# Side-chain substitutions in a minibinder against the hydrolase TatD

The target is the hydrolase TatD from a bacterium of the Terrabacteria group. Its binding site is built mostly from loops, which present histidines, aromatic rings and many arginines. The binder is a 64-residue protein with three helices.

Target sequence, possibly one domain of the protein: MLTDTHCHLHLRQFDLDRDEVMARAEANGVTKIIEVGIDLESDKEAIVLATRHLQLYAAVGIHPHEAGKATQETWAELRSLASQPDVVAIGETGLDYYRRRSPREKQKEALRRQLTLARELKKPVILHDREAHDDLLAMLEEHGEGLAGVFHCFSGDLAMAEKCLEMGFYISIAGPVTYKSAHRLRELAHTLPLERLLLETDSPFLSPYGGRNEPANVRAVAQKIAEVRGIPWEEVARTTTKNAALLFGL

Starting binder sequence: SDDEADAIFREAVEQYQEWLEAVLDGGDLSDSRIRANQERQAGRSREEIEAEFREDLELLLLLM

Predicted structure:
């Protein structure tokens, strides 16, 4: 039993074969998938997909790249969507200083609002962090008390990972753990407590095999983690699925 | 600014470009992802397919 905790199956890359993608995931033992929205329209699409597929659960949020478009209506509508019992998390939210499609101040405001919303609704957060580690940690220290959550597709070093775990967060490992260049990430996958790890694909991106990624490929992530730890991949699958169930109430 | 994160992004980009070449040149048809993409692209020009792949690459760089 495997859980893919982060993907974007609502994107147009899946329009022609989304049902076949879901069937391959089931055939490969991926029985739970978190579909993550990035703006209000994709949030609604994620909820629709979750209602149509027993394997899918929705997360709703405003991605840092979309923060600059947000208005007061955005936050009211997000609260309405996030209050639905089918929504298991607030996300994708966070900070992205690498591409920075929105001003840093707009990103921080959007993150603060979504951390507040998550705390009020008692739902975990799914965090995006690209080259914004210090500011993200500072905002979690200031606004994140009592929250649970995950750093999706973790990109930090061991010291950052330890701070995230101390704050009560999970670390999610994606396809890059299989890449030739990902030595530090494999060291993290070896060293960190397995009870604090999640698996994801970030589909359609970051394939372990090249091309379009899909949730079935989360099995390759579990297998690589198992290889670097010297344990059966079924133990990785079981433990990380249990972790996801604990975090998201699945 | 993080050398490993940058190397990971370059590796992901290279894989996407290799996949584009396989789709355009009739690569390994036993790969169901290549077959599905070629069916999706039926009737499109090379320029249209390349434009779509560039959009996919931008999404990778934004959403990763």
């Amino acid at each position: 039993m495997l859980t893919d905790t982060h993907c974007h199956l609502h994107l147009r890359q899946f329009d022609l074969d989304r049902d076949e993608v879901m069937a391959r995931a089931e055939a490969n033992g991926v029985t739970k998938i978190i579909e993550v929205g990035i703006d209000l329209e994709s949030d609604k699409e994620a909820i629709v997909l979750a209602t149509r597929h027993l394997q899918l659960y929705a997360a709703v949020g405003i991605h840092p790249h979309e923060a600059g478009k947000a208005t007061q209506e955005t936050w009211a509508e997000l609260r309405s969507l996030a209050s639905q019992p089918d929504v298991v998390a607030i996300g994708e939210t966070g900070l992205d200083y690498y591409r920075r499609r929105s001003p840093r101040e707009k990103q921080k405001e959007a993150l603060r609002r979504q951390l507040t919303l998550a705390r009020e609704l008692k739902k975990p957060v799914i965090l995006h962090d690209r080259e914004a580690h210090d500011d993200l940690l500072a905002m979690l220290e200031e606004h994140g008390e009592g929250l649970a959550g995950v750093f999706h597709c973790f990109s930090g070093d061991l010291a950052m990972a330890e701070k995230c775990l101390e704050m009560g967060f999970y670390i999610s490992i994606a396809g890059p753990v299989t890449y030739k260049s990902a030595h530090r990430l494999r060291e993290l996958a070896h060293t960190l407590p397995l009870e604090r790890l999640l698996l994801e694909t970030d589909s359609p991106f970051l394939s372990p095999y090249g091309g379009r990624n899909e949730p079935a490929n989360v099995r390759a992530v579990a297998q690589k983690i198992a290889e670097v730890r010297g344990i059966p991949w079924e133990e990785v699958a079981r433990t990380t699925t249990k972790n996801a169930a604990l975090l998201f109430g699945l | 600014s993080d050398d490993e994160a940058d190397a990971i992004f370059r590796e992901a980009v290279e894989q996407y470009q290799e996949w584009l070449e396989a789709v355009l040149d009739g690569g390994d048809l036993s790969d169901s992802r290549i077959r599905a993409n070629q069916e999706r692209q039926a009737g499109r020009s090379r320029e249209e397919i390349e434009a779509e792949f560039r959009e996919d690459l931008e999404l990778l760089l934004l959403l990763m």

All structures and binding outcomes here are computed predictions, not measurements. Each trial alters the template, meaning the best design so far, and is compared with it. Substitutions are always in the binder and carry forward only when the variant becomes the new template.

## Trial 1: Ile8Val

Ile8, in helix 1, rests against target Pro176, Tyr179 and Ala182. In the prediction, Ile8Val appears to have no effect on binding. Valine keeps these partners and also touches target Ser181, so this patch probably accepts either branched hydrophobic side chain. The template keeps isoleucine.

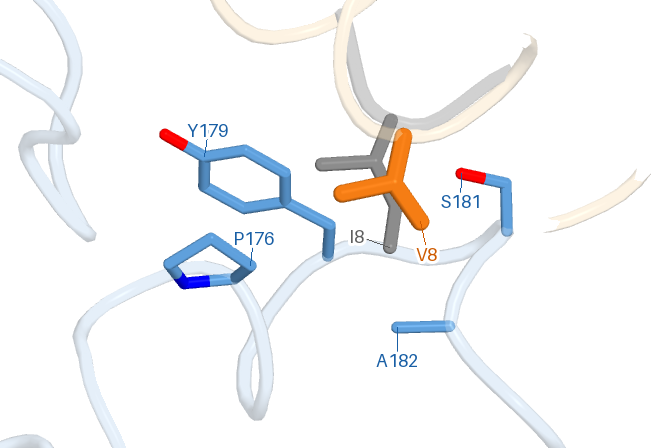
Ile8Val, with the old side chain in gray, the new one in orange, and target Pro176, Tyr179, Ser181 and Ala182 in blue. Only one of the repeated predictions is pictured each time, with dashes for its possible hydrogen bonds; only those that persist from model to model count as bonds in the text.

## Trial 2: Glu4Gln

Glu4, in helix 1, lies along target Ser181 to Arg184 and hydrogen-bonds to the backbone of His183, Arg184 and Leu185. As modelled, Glu4Gln likely leaves complex formation unaffected. Glutamine packs only against Arg184 but retains the bonds to His183 and Arg184, suggesting that a neutral hydrogen-bonding group can replace the charge.

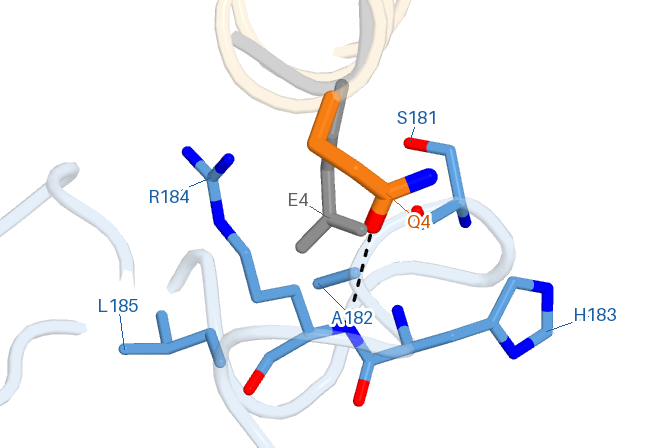
Glu4Gln beside target residues Ser181 through Leu185.

## Trial 3: Trp19Tyr and Leu62Met

Trp19, in helix 1, contacts target Gly211 and Arg212. Leu62, in helix 3, touches target His65, Arg99 and Arg101, with a backbone hydrogen bond to His65. Versus the template, the double variant is predicted to be the stronger binder, and it becomes the new template.

Tyr19 keeps the same partners, while Met62 retains only the packing against His65 and Arg101. Binder Ala12 now reaches target Tyr179, and binder Tyr16 reaches target Phe205 and Gly211. The smaller ring may let helix 1 settle closer, but neither substitution can be credited alone.

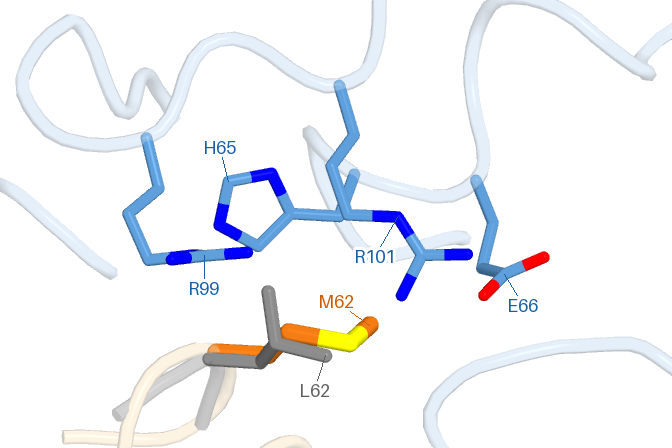
Leu62Met with target His65, Glu66, Arg99 and Arg101.

## Trial 4: Glu11Trp and Leu60Ile

Glu11, in helix 1, leans on target Tyr179 and hydrogen-bonds to the backbone of Lys180 and Ser181 and to the Ser181 side chain. Leu60, in helix 3, touches target Phe205. The pair is predicted to be strongly affinity-reducing.

Both new residues keep their aromatic partners, but the glutamate's hydrogen bonds vanish. Binder Ala12 and Gln15 lose Tyr179 and binder Tyr16 loses Phe205, although the Met62 backbone gains a bond to target His65. The bulky indole, the β-branched isoleucine or both could be responsible.

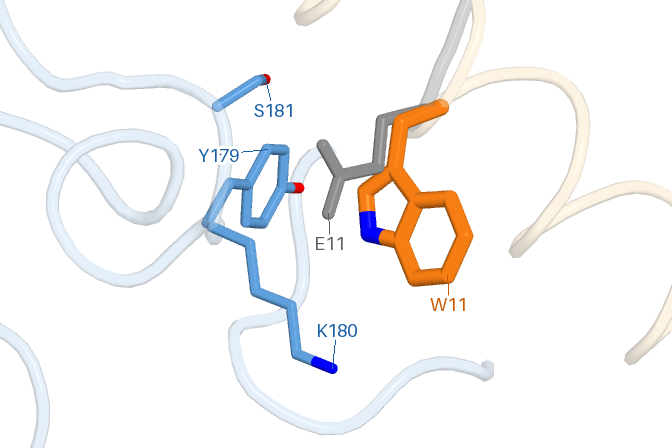
Glu11Trp with target Tyr179, Lys180 and Ser181.

## Trial 5: Glu11Arg

Glu11, with its bonds to target Lys180 and Ser181, now changes alone. Glu11Arg appears to make no difference to predicted binding. Arginine stays against target Tyr179, but the hydrogen bonds disappear, and binder Ala12 and Gln15 again lose that ring. These interactions therefore seem dispensable, at least with a long, flexible replacement.

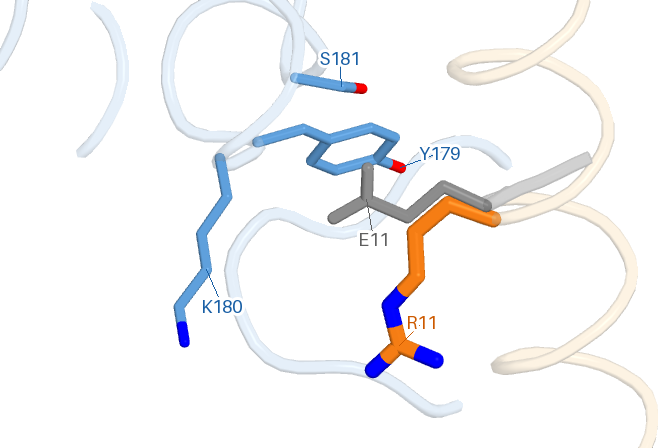
Glu11Arg beside target Tyr179, Lys180 and Ser181.

## Trial 6: Glu11Ala and Leu63Pro

Glu11 engages the target loop from Tyr179 to Ser181, while Leu63, at the end of helix 3, sits among target His8, Ile38, His63 and Phe205. As modelled, the pair likely disfavors complex formation by a large margin.

The variant cannot be placed reliably on the target, so its contacts are unknown. Proline lacks both leucine's reach and the backbone NH that a helix uses, making it a plausible cause, though alanine may contribute.

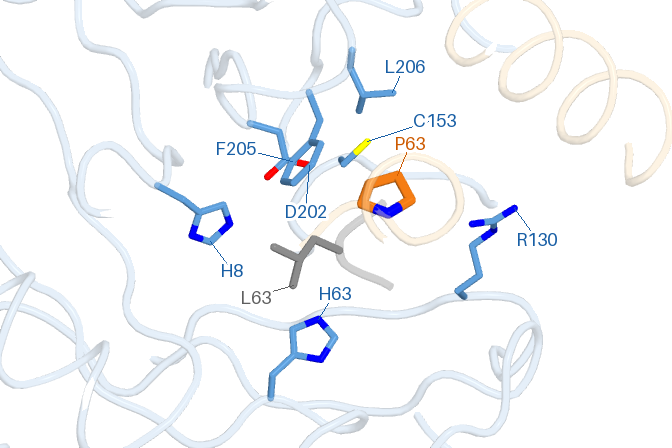
Leu63Pro with target residues including His8, His63, Phe205 and Leu206.

## Trial 7: Ala36Leu and Met62Trp

Ala36, in helix 2, touches target Asp17, and Met62 lies against target His65 and Arg101. Versus the template, this variant is predicted to be much the weaker binder.

Leu36 still meets Asp17, and Trp62 adds target Ile38 and Glu66 to its partners, while binder Tyr16 loses target Gly211. Extra bulk at either position may shift the binder unfavorably, despite the added contacts.

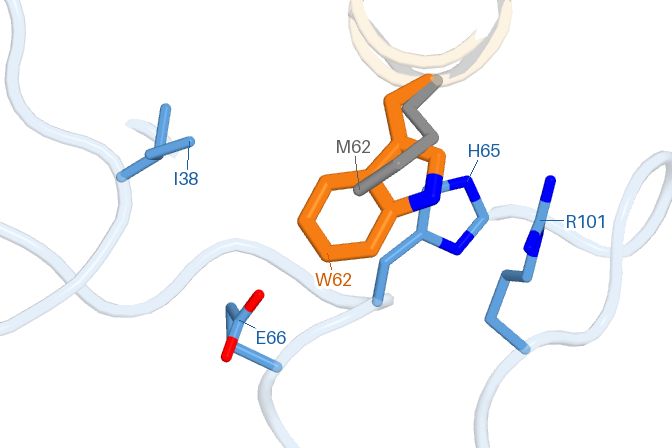
Met62Trp with target Ile38, His65, Glu66 and Arg101.

## Trial 8: Glu39Lys

Glu39, in helix 2, only grazes target Leu16. The prediction classes Glu39Lys as affinity-neutral. Lysine lies more fully against Leu16, but tolerance of a charge reversal suggests that this position contributes little.

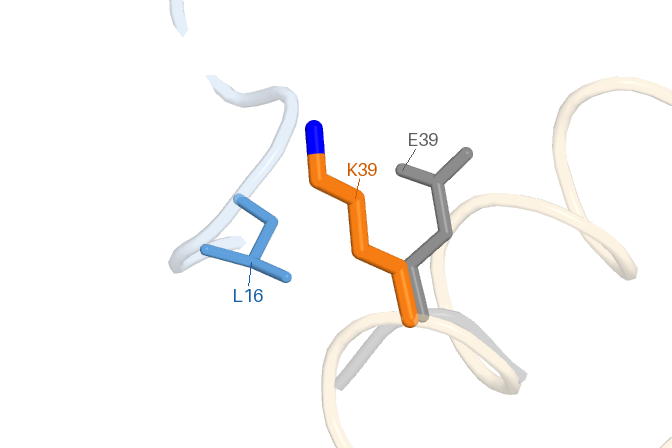
Glu39Lys beside target Leu16.

## Trial 9: Glu11Tyr

The template still has Glu11, resting on target Tyr179 and bonded to Lys180 and Ser181. Glu11Tyr appears to impair modelled binding.

Tyrosine keeps the Tyr179 contact and gives up the same interactions as arginine, but binder Tyr16 also loses target Gly211. A rigid ring may fit here less easily than a flexible chain, which would also agree with the tryptophan variant.

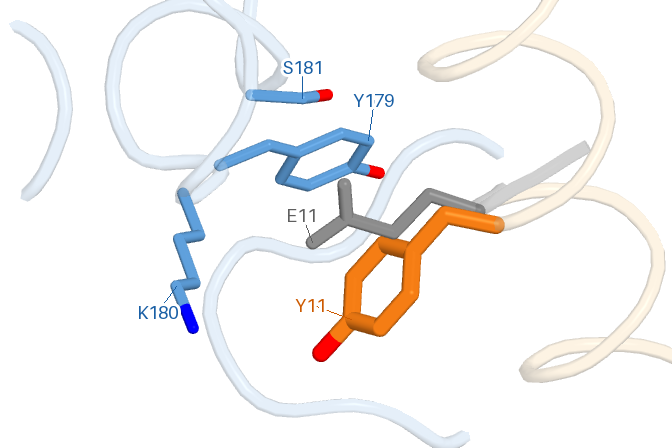
Glu11Tyr with target Tyr179, Lys180 and Ser181.

## Trial 10: Ala5Leu

Ala5, in helix 1, makes marginal contact with target Arg184. In the computed complex, Ala5Leu likely leaves binding unaffected. Leucine reaches target Tyr98 and Ser155, and binder Asp6 gains a hydrogen bond to Tyr98, but binder Tyr16 leaves target Phe205. The gains and the loss may cancel.

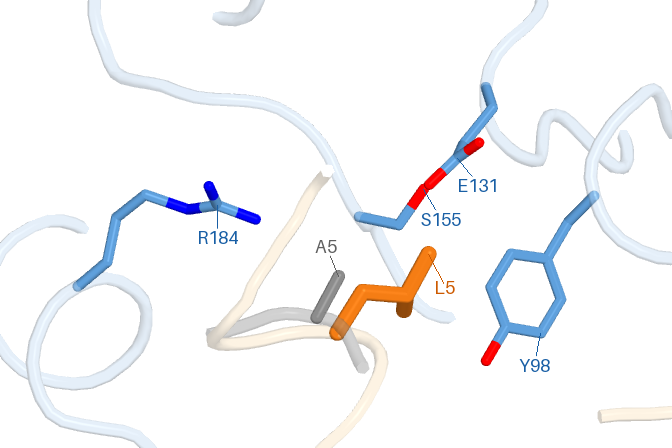
Ala5Leu with target Tyr98, Glu131, Ser155 and Arg184.

## Trial 11: Glu55Asn and Met62Ala

In helix 3, Glu55 forms a salt bridge with target Arg12, and Met62 contacts target His65 and Arg101. Versus the template, the double variant is expected to be the weaker binder.

Asn55 hardly reaches Arg12. Ala62 touches His65 and bonds to it through the backbone, but loses Arg101. Binder Tyr16 and Arg40 also lose their packing against target Phe205 and Arg12, respectively. The missing charge pair and the reduced packing are both plausible causes.

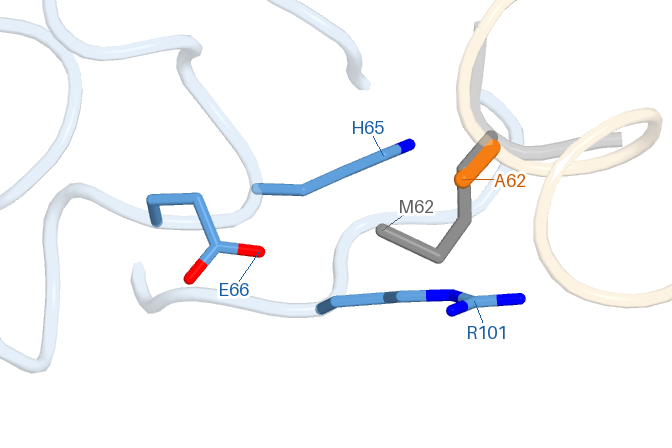
Met62Ala with target His65, Glu66 and Arg101.

## Trial 12: Glu4Trp and Leu60Ile

Glu4 bonds to the target backbone from His183 to Leu185, and Leu60 rests on target Phe205. The predicted effect of the pair is sharply affinity-reducing.

Trp4 touches target Ser155 and Arg184 without those bonds, while Ile60 keeps Phe205. Binder Leu63 loses target His8, although binder Ser32 and Met62 gain hydrogen bonds to target Arg24 and His65, respectively. Losing the acceptor at position 4 may matter, but Leu60Ile is shared with trial 4 and could contribute to both large declines.

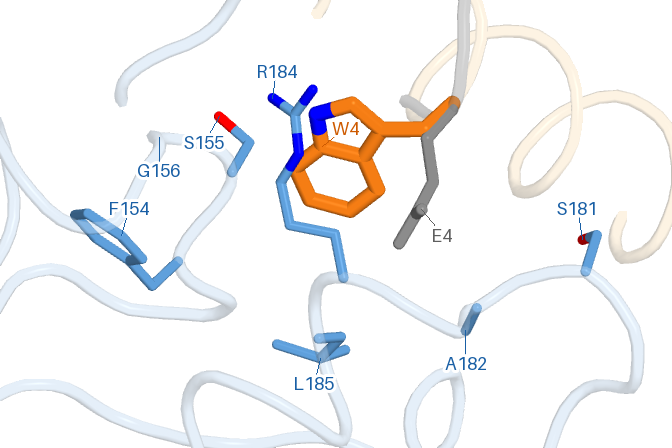
Glu4Trp with target residues including Ser155, Ser181, Arg184 and Leu185.

## Trial 13: Glu58Phe

Glu58, in helix 3, forms a salt bridge with target Arg99. Glu58Phe appears to weaken predicted binding. The ring lies against target Arg101 and the binder's Met62 backbone bonds to target His65, but the salt bridge is gone. This arginine-rich loop probably prefers a carboxylate to a nonpolar ring.

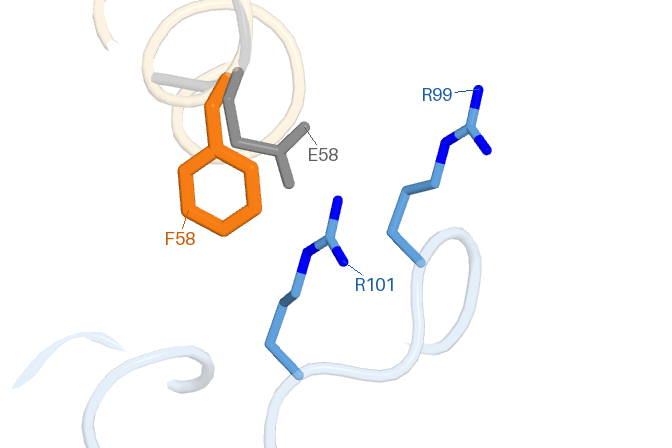
Glu58Phe with target Arg99 and Arg101.

## Trial 14: Arg33Ser

In the template, Arg33 of helix 2 lies against target Arg212 and hydrogen-bonds to the backbone of Gly210 and Arg212. As modelled, Arg33Ser likely favors complex formation, and the variant becomes the template.

Serine still touches Arg212 but loses the bonds, while binder Ala12 and Tyr16 lose target Tyr179 and Gly211, respectively. These contacts do not explain the gain. One possibility is relief of repulsion between the two arginines.

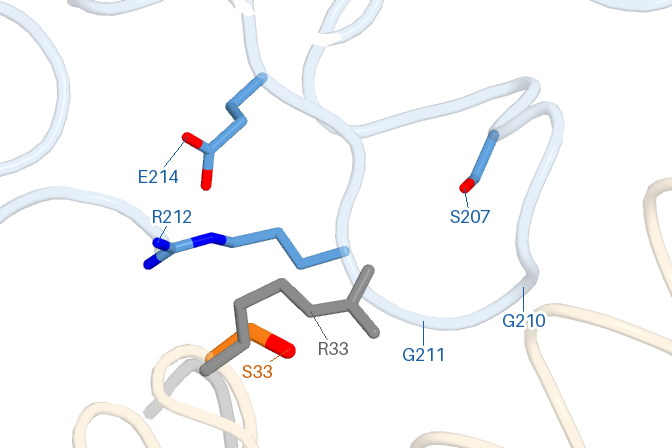
Arg33Ser with target Ser207, Gly210, Gly211, Arg212 and Glu214.

## Trial 15: Ile8Val

In the updated template, Ile8 still contacts target Pro176, Tyr179 and Ala182. Versus this template, the Ile8Val variant is predicted to be an equally good binder. Valine again adds target Ser181, and binder Ala12 regains Tyr179. Isoleucine's extra carbon seems unimportant in either background.

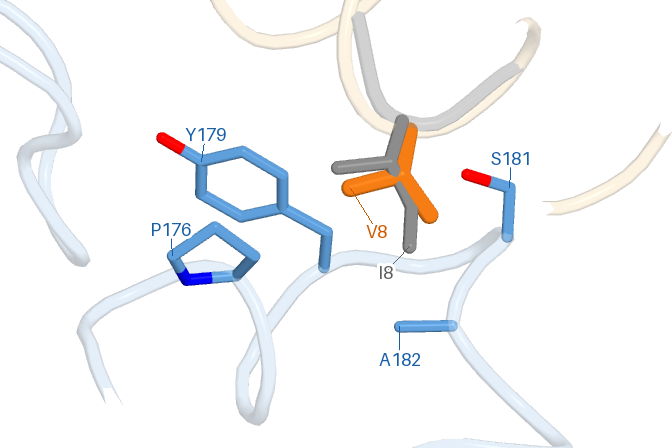
Ile8Val beside target Pro176, Tyr179, Ser181 and Ala182.

## Trial 16: Phe9Met

Phe9, in helix 1, contacts target Tyr98 and Arg130. The prediction classes Phe9Met as affinity-enhancing, and it joins the template.

Methionine touches only Tyr98. In helix 3, the backbones of Met62 and Leu63 gain hydrogen bonds to target His63 and His152, respectively, while Leu63 loses target Phe205. The slimmer, flexible side chain may allow the end of that helix to seat differently.

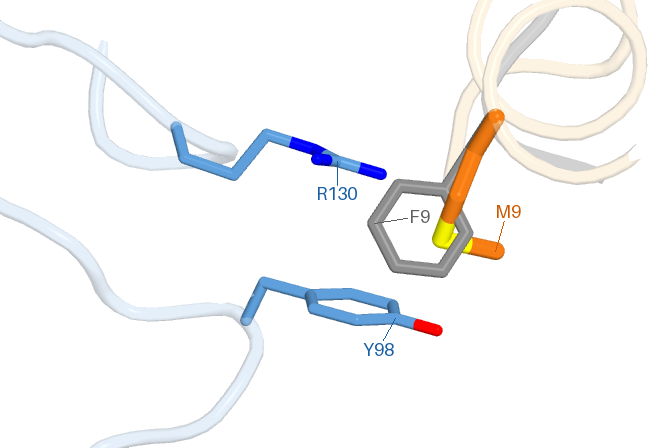
Phe9Met with target Tyr98 and Arg130.

## Trial 17: Asp2Gln

Asp2, in the binder's N-terminal loop, forms a salt bridge with target Arg184. Asp2Gln appears to have no effect on computed binding. Glutamine instead touches and hydrogen-bonds to target Glu131, perhaps exchanging one polar interaction for a comparable one. The template keeps aspartate.

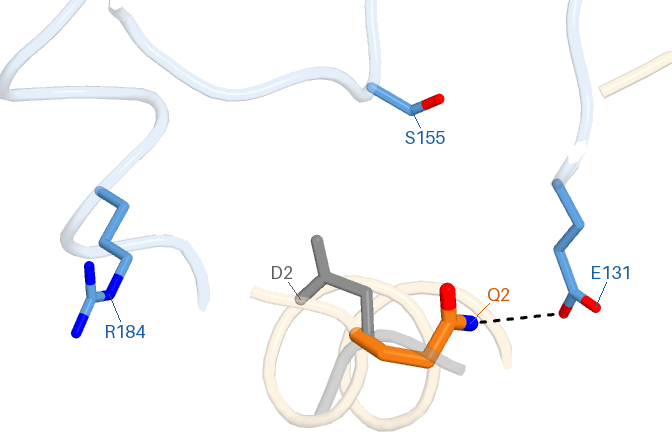
Asp2Gln with target Glu131, Ser155 and Arg184.

## The resulting design

The best design is the variant from trial 16, carrying Phe9Met, Trp19Tyr, Arg33Ser and Leu62Met. It is predicted to bind far better than the starting design, and its interface is modelled with confidence.

Final binder sequence: SDDEADAIMREAVEQYQEYLEAVLDGGDLSDSSIRANQERQAGRSREEIEAEFREDLELLLMLM

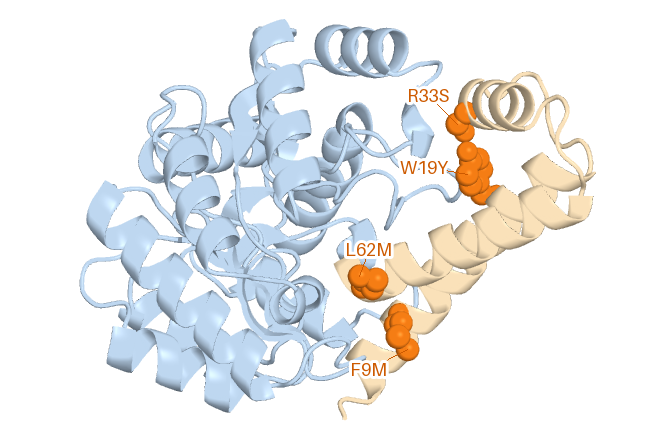
The whole final complex, with the target in pale blue, the binder in pale orange and side chains that differ from the start as orange spheres.

## What TatD wants from a binder

On helix 3, the predictions favor acidic side chains facing the target's arginines. Binder Glu52, Glu55 and Asp56 pair with target Arg12, and binder Glu58 with target Arg99 and Arg101, though only Glu58 is tested alone. A hydrophobic stretch follows: binder Leu59 and Leu60 cover target Phe205, Met62 meets target His65, and Leu63 sits among target His8, Ile38 and His63.

On helix 1, the predictions favor a hydrogen-bond acceptor, glutamate or glutamine, at position 4, and isoleucine or valine at 8. They prefer methionine to phenylalanine at 9 and accept a flexible side chain of either charge at 11. Tyr19 is favored in combination with Met62. On helix 2, serine is preferred to arginine at 33, beside target Arg212. Binder positions 2, 5 and 39 tolerate the substitutions tried.

The predictions argue most directly against aromatic rings at binder positions 11 and 58. Tryptophan at 4, leucine at 36, asparagine at 55, isoleucine at 60, tryptophan or alanine at 62 and proline at 63 also call for caution, although each appears only in disfavored pairs.